# Shaping an antibody against a Rhizopus NmrA-like protein

The target is an NmrA-like domain-containing protein from the fungus Rhizopus, and the sequence used here may cover just one domain. The binding site combines a largely hydrophobic helix with neighboring loops rich in polar and acidic residues.

Target: MHTTIITNGDSLLGYAVAFKFLTTSKSESRKYRIFCREKQTLKELELLGAEVIETDYKDEALMCRMLRGVSYIMLVPEYSSNRIKEAQLIMECAKKEKVDYMTLFS

Starting antibody Fv: VH: QVQLVQSGAEVKKPGASVKVSCKASGYTSADDAITWVRQAPGQGLEWMGWILLQSGIPNYAQRLQGRVTMTTDTSTSTAYMELRSLRSDDTAVYYCARLVQVSENPRDFVFDPWGQGTLVTVSS VL: DIQMTQSPSSLSASVGDRVTITCRASQSIRSNLNWYQQKPGKAPKLLISAASTLQSGVPSRFSGSGSGTDFTLTISSLQPDDFATYYCQQSFTYKYTFGQGTKLEIK

Computed backbone of the complex, before any changes:
């Protein structure tokens, strides 16, 4: 069981990346967890099998819980002044939860 | 200023394919996307899909899935829309438009500017 | 997926009239709604984003309002240049949909 996090799934780039992986991945051993600020706009991704998690990227307890057991994080940058704060919390939780791989998508 | 210039009108037979180009000029961001919209004679606007210019990742309208392919050429800042297995009801003006975020809200996207349109006529 | 229904389908009005065009979404789209104007033989032109934000170069007689499922485009005093077809478009999802259009004709 390999869980991949894709961040900022409600951004255009994050949505595009998530949709591509969900529609081209056929393995039942792979799971996708999509972070977003508003999950109501992402029902299509849920119907494709993604777990969609609402977060403002400030809740450390939630972030660390959602990263527990995760194999891979795909960081999709946010188009805003919050980019650094988002990355900092995610990186801190990924280190604490011993995530295997992290890639910055840009 | 961003400008979109499309390829010229086309006449096709049923069963053929058509590929329309859309060249973007002027300043564009790395996150720019091109969206495609068609309009049959006397009808409303129908969204077909979009494609990210830099990554080439597309997203299609469900009813066109399997018949449409959108691609990009980043070296020329050009997007392409190919529609296969044409039918007479595919006769329409095909527009490209820039899909652009106009605020920090990720849902504040608009279609602006638009290309001039490309008439595709499908007849036997 | 999200259906956008415009009312009326067509409207006749005189120069100087106040005109109201409505758009209803099949589900809440918050304020993620755009308005476009299209004249015959021309590409659509963006008028309003985010339900109420007037675009640069658009005359101030145009305004938009609404949130949730019900939205309104208003022209406070109709001018000859405003006879066109108007489309609403939801941007709540990345699978965009347009209303069927409202044709505004001279009376």
């Amino acid at each position: 069981m390999h869980t991949t996090i894709i961040t900022n799934g409600d951004s255009l780039l994050g949505y595009a990346v998530a949709f591509k992986f969900l529609t081209t991945s056929k393995s039942e051993s792979r799971k996708y967890r999509i972070f977003c600020r508003e999950k109501q706009t992402l029902k299509e991704l849920e119907l494709l099998g993604a777990e969609v998690i609402e977060t403002d990227y400030k809740d450390e307890a939630l972030m660390c819980r959602m990263l527990r057991g995760v194999s891979y994080i795909m960081l999709v940058p946010e188009y805003s002044s919050n980019r650094i704060k988002e990355a900092q919390l995610i990186m801190e939780c990924a280190k604490k939860e011993k995530v295997d791989y992290m890639t910055l998508f840009s | 200023q961003v400008q979109l210039v499309q390829s010229g009108a086309e006449v096709k037979k049923p069963g053929a394919s058509v590929k329309v180009s859309c060249k973007a000029s002027g300043y564009t961001s790395a996150d720019d996307a091109i969206t495609w919209v068609r309009q049959a004679p006397g009808q409303g606007l129908e969204w077909m899909g979009w494609i990210l210019l830099q990554s080439g990742i597309p997203n299609y309208a469900q009813r066109l899935q399997g018949r449409v392919t959108m691609t990009t050429d980043t070296s020329t800042s050009t997007a392409y829309m190919e529609l296969r297995s044409l039918r007479s009801d595919d006769t329409a003006v095909y527009y490209c438009a820039r899909l652009v975020q106009v605020s920090e809200n990720p849902r504040d996207f608009v279609f602006d500017p638009w290309g001039q349109g490309t008439l595709v006529t499908v007849s036997s | 997926d999200i259906q956008m229904t415009q009312s009326p389908s067509s409207l006749s009005a005189s120069v100087g009239d106040r005109v109201t065009i409505t758009c209803r979404a099949s589900q809440s789209i918050r304020s993620n709604l755009n308005w476009y104007q299209q004249k015959p033989g021309k590409a659509p032109k963006l008028l309003i984003s985010a339900a109420s934000t007037l675009q640069s170069g658009v005359p101030s007689r145009f305004s938009g309002s609404g949130s949730g499922t019900d939205f309104t485009l208003t022209i406070s005093s109709l001018q000859p240049d405003d006879f066109a077809t108007y489309y609403c478009q939801q941007s709540f999802t990345y699978k965009y949909t347009f209303g069927q259009g409202t044709k505004l004709e001279i009376k």

Residues are numbered sequentially along each chain. Antibody residues are labeled VH or VL, and unlabeled ones belong to the target. All structures and binding changes come from a model's prediction of each variant's interface, not from measurement.

## VH against the helix

The starting Fv is our first working design. The first edit changes VH alanine 33, which only grazes the target's Leu12, to glycine. The modeled complex suggests that binding does not change. Glycine has no stable contact, while VH Ile57 picks up Val17. The methyl group probably contributes little, and the edit is not kept.

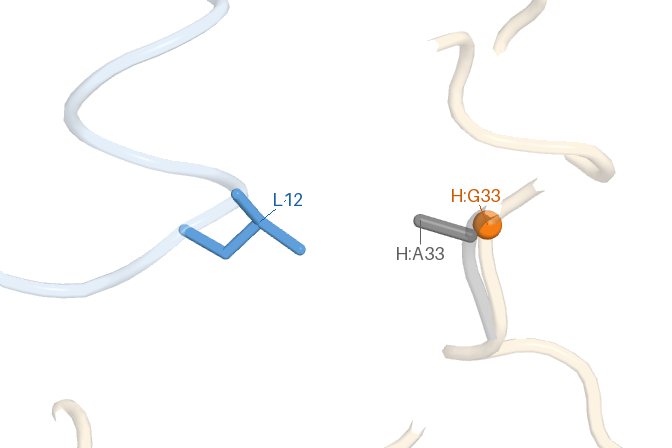
VH alanine 33 to glycine near Leu12, with the old side chain in gray, the new in orange and the target in blue. Throughout, dashed lines are the polar contacts of just the one model drawn; the text goes by what most predictions agree on, which may be fewer bonds.

VH phenylalanine 109 also lies by Leu12, resting against it, and the next design makes it tryptophan. This form is predicted to perform on a par with the working design. The larger ring meets the same leucine and finds no new partner, which may be why it adds nothing. Phenylalanine stays.

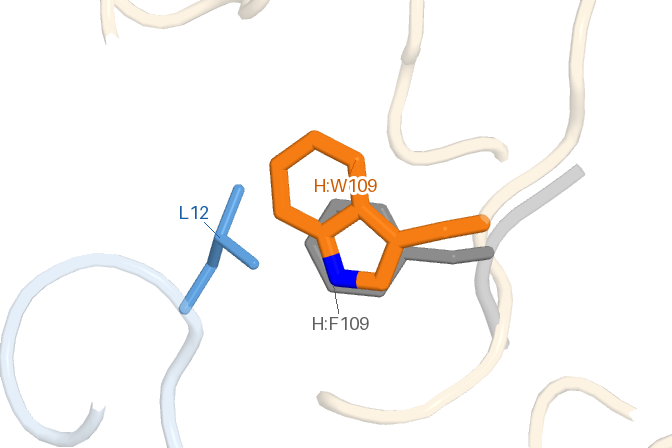
VH phenylalanine 109 to tryptophan, with the target's Leu12.

## Around the target's Thr41 loop

In CDR-L3, VL phenylalanine 92 leans on Gln40 and Thr41. Here it becomes glutamate. In a word, the prediction is neutral. Glutamate only skims Thr41, VH Trp50 loses Tyr15, and VL Arg30 loses its hydrogen bond to Gln40. Those contacts seem dispensable here, but the edit is not adopted.

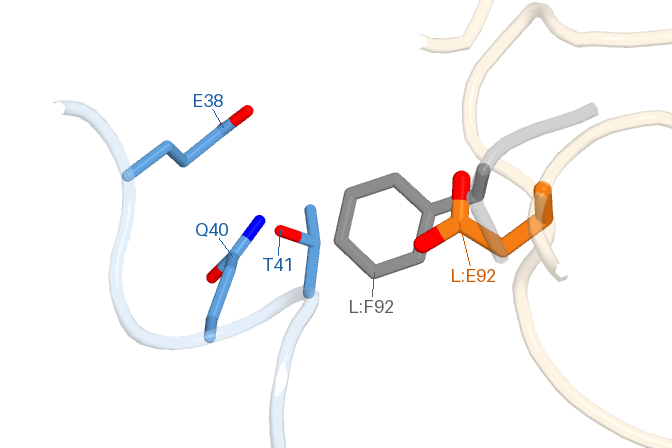
VL phenylalanine 92 to glutamate, with the target's Glu38, Gln40 and Thr41.

Changing VL phenylalanine 92 to methionine replaces the ring on Gln40 and Thr41 with a flexible hydrophobic chain. This binder is expected to stick as well as the working design. Methionine holds only Thr41, again suggesting that a ring is optional. The working design stands.

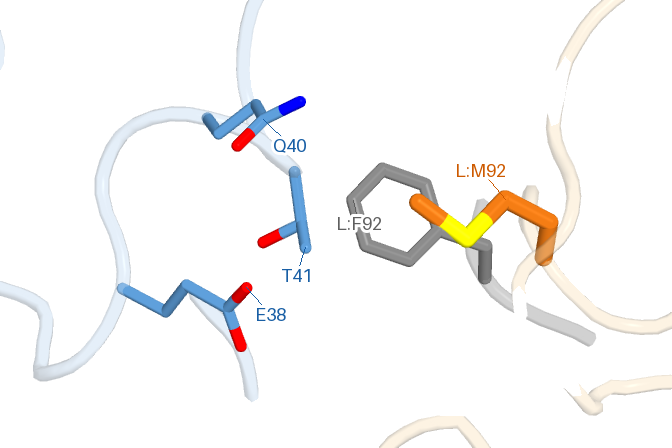
VL phenylalanine 92 to methionine, beside the target's Glu38, Gln40 and Thr41.

In CDR-H3, VH arginine 107 lies against Asp10 and Thr41 and hydrogen bonds to the latter. Editing it to methionine produces equivalent predicted binding. Methionine touches Thr41 without the hydrogen bond, while VH Ile57 gains Phe105 and VL Lys95 gains Phe19. Either the charge matters little or these gains offset its loss. The edit is set aside.

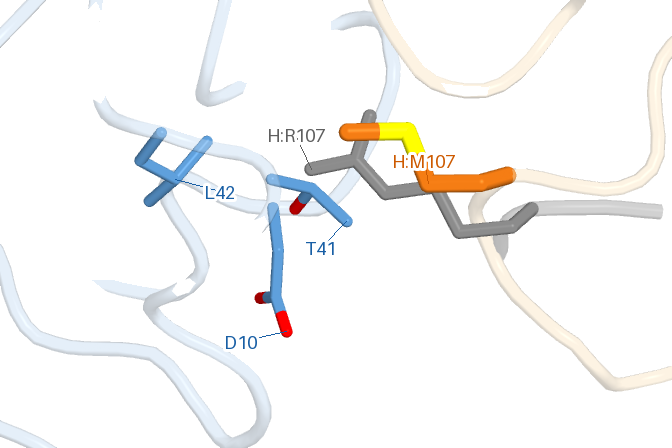
VH arginine 107 to methionine, with the target's Asp10, Thr41 and Leu42.

VL arginine 30, in CDR-L1, forms a salt bridge with Glu38 and a hydrogen bond with Gln40. The model suggests that changing it to leucine leaves binding unchanged. Leucine merely brushes both residues, so those polar links may be worth little, as often happens where water competes for them. Arginine remains.

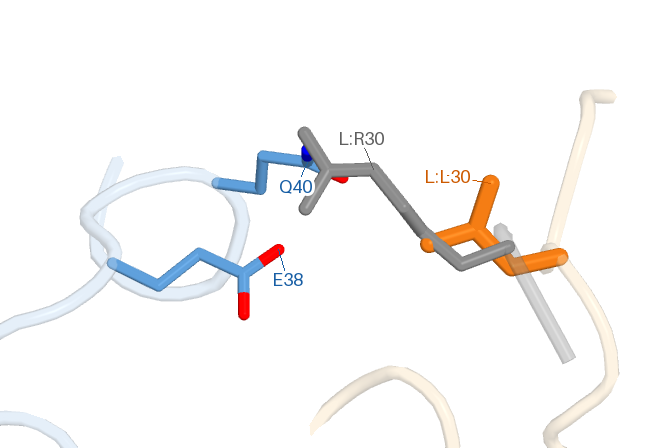
VL arginine 30 to leucine, with the target's Glu38 and Gln40.

Back at Asp10 and Thr41, VH arginine 107 becomes lysine, preserving the charge. The lysine form is computed to perform level with the working design. It keeps the Thr41 contact and hydrogen bond but lets go of Asp10, apparently at little cost. It is not carried forward.

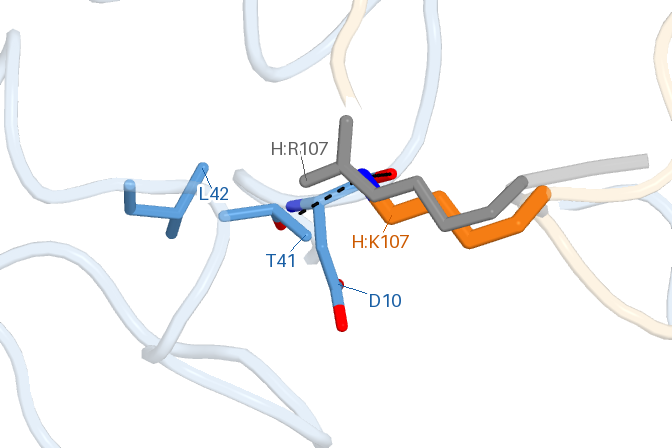
VH arginine 107 to lysine, near the target's Asp10, Thr41 and Leu42.

Editing VL phenylalanine 92 to tyrosine adds a hydroxyl to the ring beside Gln40 and Thr41. The predicted effect is best summed up as neutral. Tyrosine hydrogen bonds to Glu38 and Gln40 and still meets Thr41. Elsewhere, VH Ile57 gains Val17, VH Trp50 loses Tyr15, and VL Lys95 sits less snugly against Glu44. Gains and losses may cancel, and phenylalanine stays.

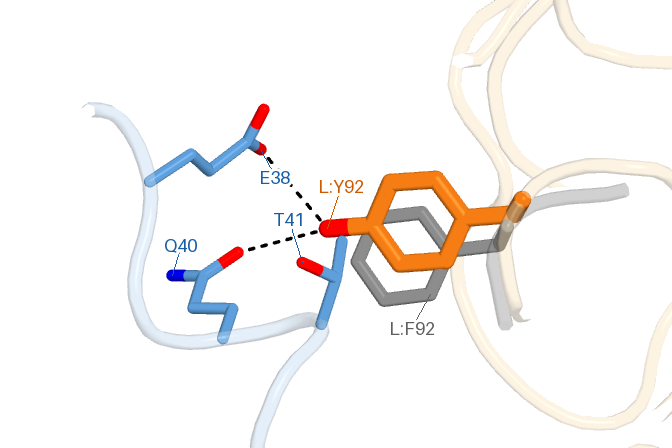
VL phenylalanine 92 to tyrosine, with the target's Glu38, Gln40 and Thr41.

Next, VH arginine 107 becomes histidine, trading the long chain on Asp10 and Thr41 for a compact ring. The binder bearing it is predicted to stick better, and it becomes the working design. Histidine touches Thr41 and hydrogen bonds to it. Lysine does the same without benefit, so contacts alone don't explain the gain. Perhaps a rigid, mostly neutral polar ring fits this spot more easily.

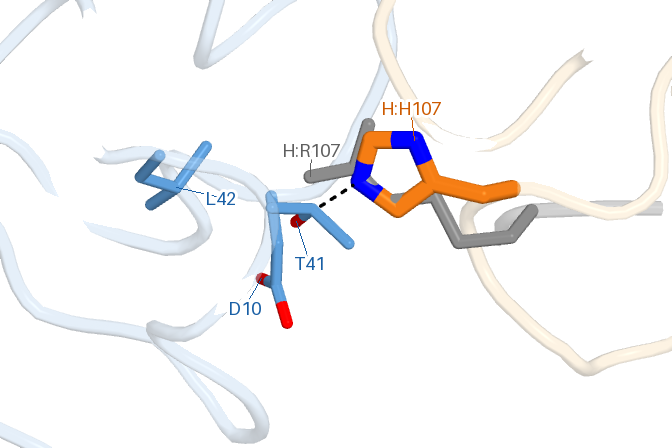
VH arginine 107 to histidine, with the target's Asp10, Thr41 and Leu42.

VL threonine 93 makes only glancing contact with Thr41. Changing it to arginine produces looser predicted binding than the new working design. Arginine reaches Lys43, and bringing two positive side chains together is a plausible cause. Threonine is retained.

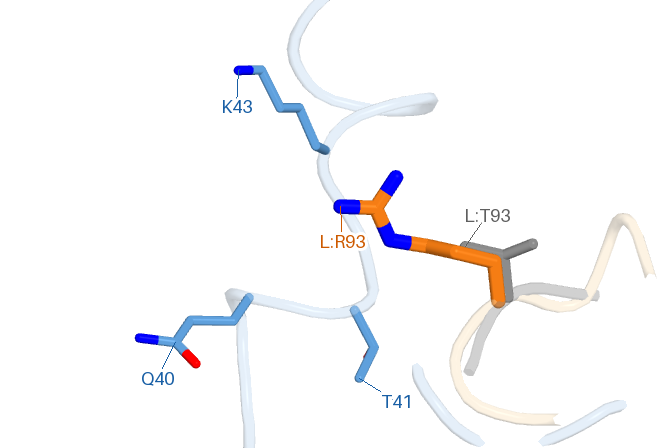
VL threonine 93 to arginine, with the target's Gln40, Thr41 and Lys43.

Another design changes VL arginine 30, still paired with Glu38, to lysine. The modeled complex indicates no change in binding. Lysine forms the same salt bridge, so the two look interchangeable, and arginine stays.

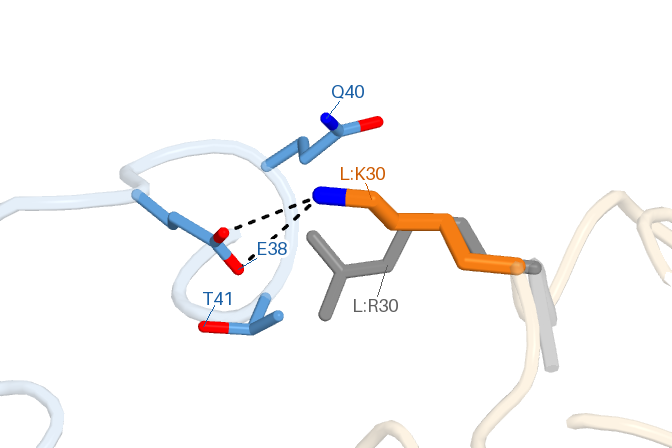
VL arginine 30 to lysine, beside the target's Glu38, Gln40 and Thr41.

## CDR-H2 and the helix face

VH glutamine 54, in CDR-H2, has no lasting contact with the target. Edited to tyrosine, it gives a form predicted to match the working design. Tyrosine finds no steady partner either, so the position probably lies outside the interface proper. The edit is dropped.

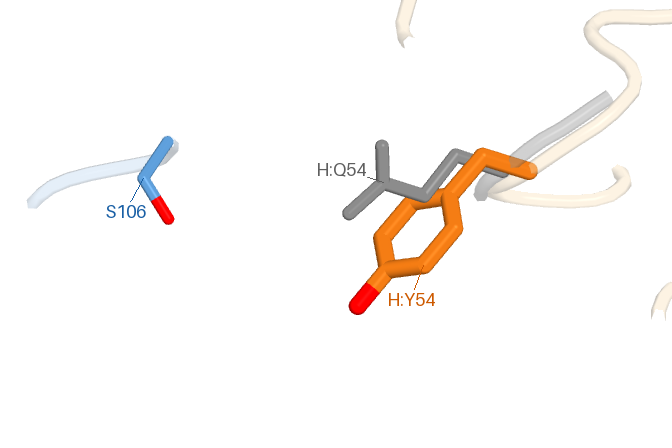
VH glutamine 54 to tyrosine, with the target's Ser106.

Changing VH phenylalanine 109 to alanine removes a ring that rests on Leu12. In a word, the computed result is worse. Alanine falls short of the target, VH Trp50 loses Tyr15, VH Ile57 loses Lys20, and VL Tyr94 loses its hydrogen bond to the Leu12 backbone. Since tryptophan is tolerated, bulk here probably both covers Leu12 and helps seat the neighboring loops. Phenylalanine is kept.

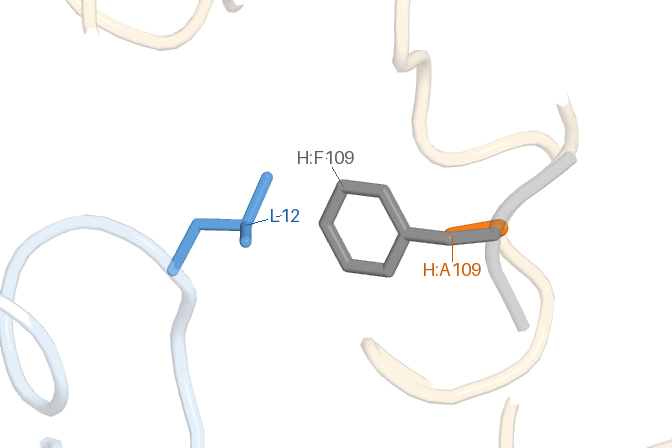
VH phenylalanine 109 to alanine, near the target's Leu12.

## Across CDR-L3 and the VH loops

VL phenylalanine 92, against Gln40 and Thr41, now becomes histidine. This binder is expected to stick less well than the working design and is not kept. Histidine touches only Thr41, and VL Tyr94 again loses its bond to the Leu12 backbone. Methionine gives up Gln40 without penalty in an earlier design, so the lost backbone bond is the likelier cause.

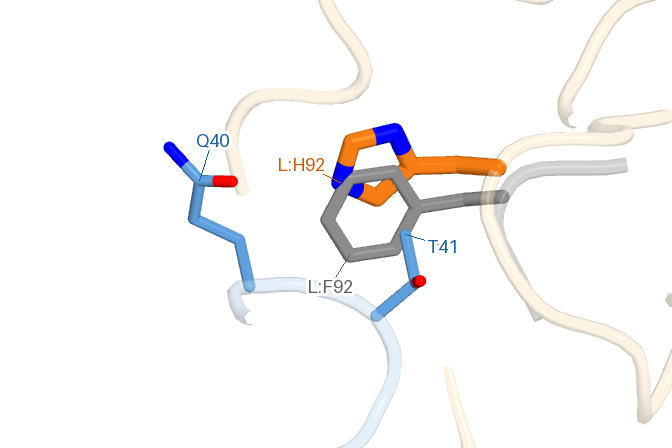
VL phenylalanine 92 to histidine, with the target's Gln40 and Thr41.

VH proline 106 sits against Asp10, next to VH His107. Editing it to glycine produces tighter predicted binding, and this becomes the working design. Glycine has no stable target contact. VL Tyr94 gains Leu42 and gives up Ser11, VH Trp50 loses Tyr15, and VH His107 loses its hydrogen bond to Thr41. These contacts don't readily explain the gain, but freeing the backbone from proline's constraint may let CDR-H3 settle more comfortably.

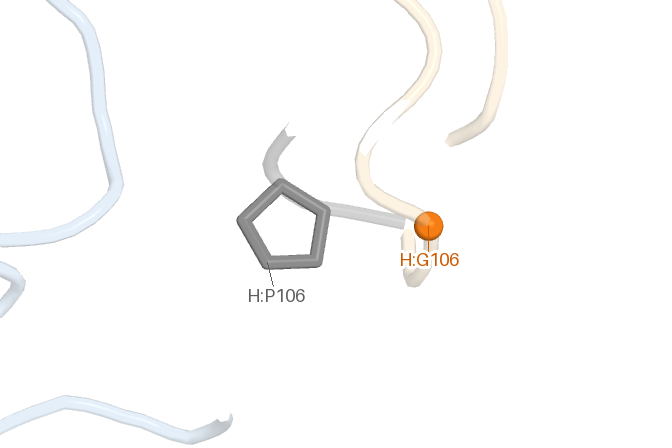
VH proline 106 to glycine, with the previous binder overlaid on the new pose and no target residue close enough to draw.

In CDR-H2, VH leucine 52 contacts Leu12 and Leu13. The model suggests that shortening it to valine does not alter binding. Valine keeps only Leu13, while VH Trp50 regains Tyr15, possibly an even trade. Leucine stays.

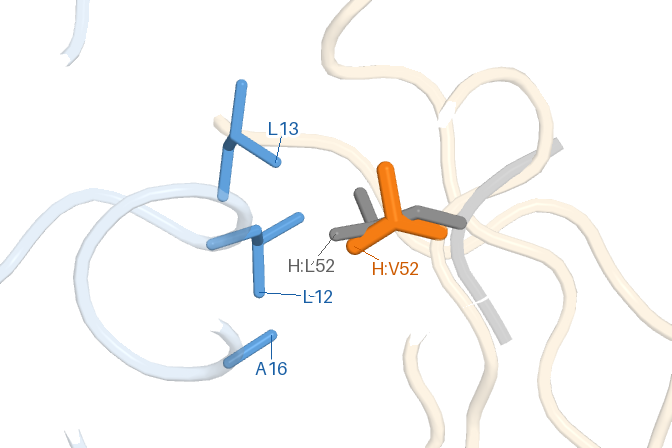
VH leucine 52 to valine, with the target's Leu12, Leu13 and Ala16.

The edit of VL phenylalanine 92 to histidine, at Gln40 and Thr41, comes up again, now alongside VH Gly106. This form is predicted to perform on a par with the working design. Histidine touches both residues and hydrogen bonds to the Gln40 backbone, while VL Arg30 loses its own bond to Gln40. The altered CDR-H3 may allow a pose that accommodates histidine, a reminder that an edit's effect depends on its surroundings. Phenylalanine remains.

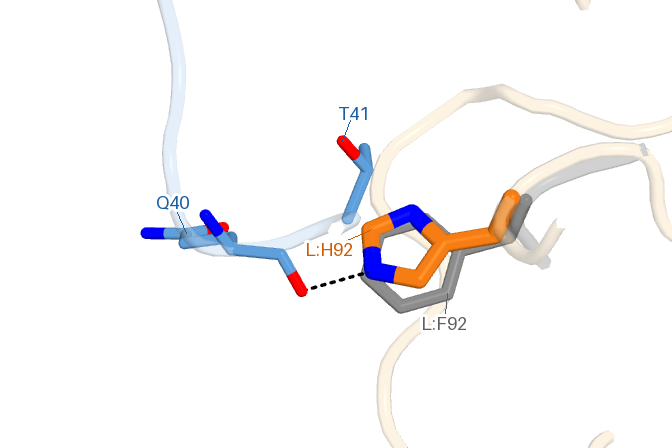
VL phenylalanine 92 to histidine, beside the target's Gln40 and Thr41.

## What the target wants

The best design carries two edits, VH arginine 107 to histidine and VH proline 106 to glycine. It is predicted to bind far better than the starting Fv, and its interface is modeled with confidence.

Final design: VH: QVQLVQSGAEVKKPGASVKVSCKASGYTSADDAITWVRQAPGQGLEWMGWILLQSGIPNYAQRLQGRVTMTTDTSTSTAYMELRSLRSDDTAVYYCARLVQVSENGHDFVFDPWGQGTLVTVSS VL: DIQMTQSPSSLSASVGDRVTITCRASQSIRSNLNWYQQKPGKAPKLLISAASTLQSGVPSRFSGSGSGTDFTLTISSLQPDDFATYYCQQSFTYKYTFGQGTKLEIK

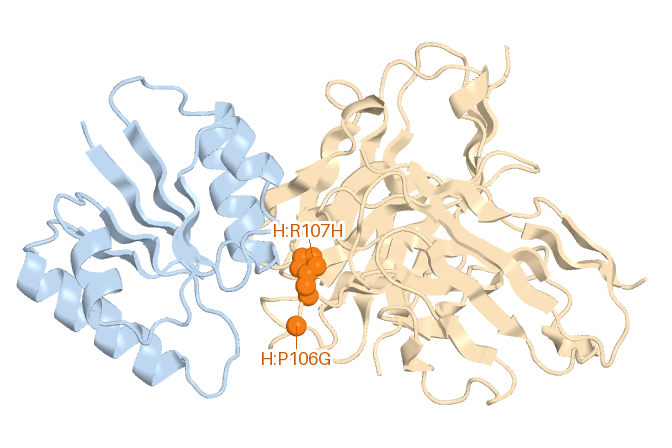
The final complex, with the target in pale blue, the binder in pale orange and the side chains that differ from the start as orange spheres.

The predictions favor a hydrophobic cradle for the target's Leu12, built from VH Trp50, VH Leu52, VH Leu99, VH Phe109 and VL Tyr94, which also hydrogen bonds to the Asp10 backbone. Around it, VH Ile57 covers Ala16, Lys20 and Phe105, VH Glu104 meets Ser80 and Ser81, and VL Lys95 pairs with Glu44. Of these antibody positions, only VH 109 and VH 52 are tested. The first needs bulk, with phenylalanine or tryptophan serving, while the second accepts leucine or valine.

In CDR-H3, the predictions favor histidine at VH 107 against Thr41 and, with it in place, glycine at VH 106. VL 30 and VL 92 are more permissive, and neither a salt bridge nor extra hydrogen bonds bring a computed advantage there. The predictions argue against alanine at VH 109, arginine at VL 93 beside Lys43, and histidine at VL 92 while VH 106 is still proline.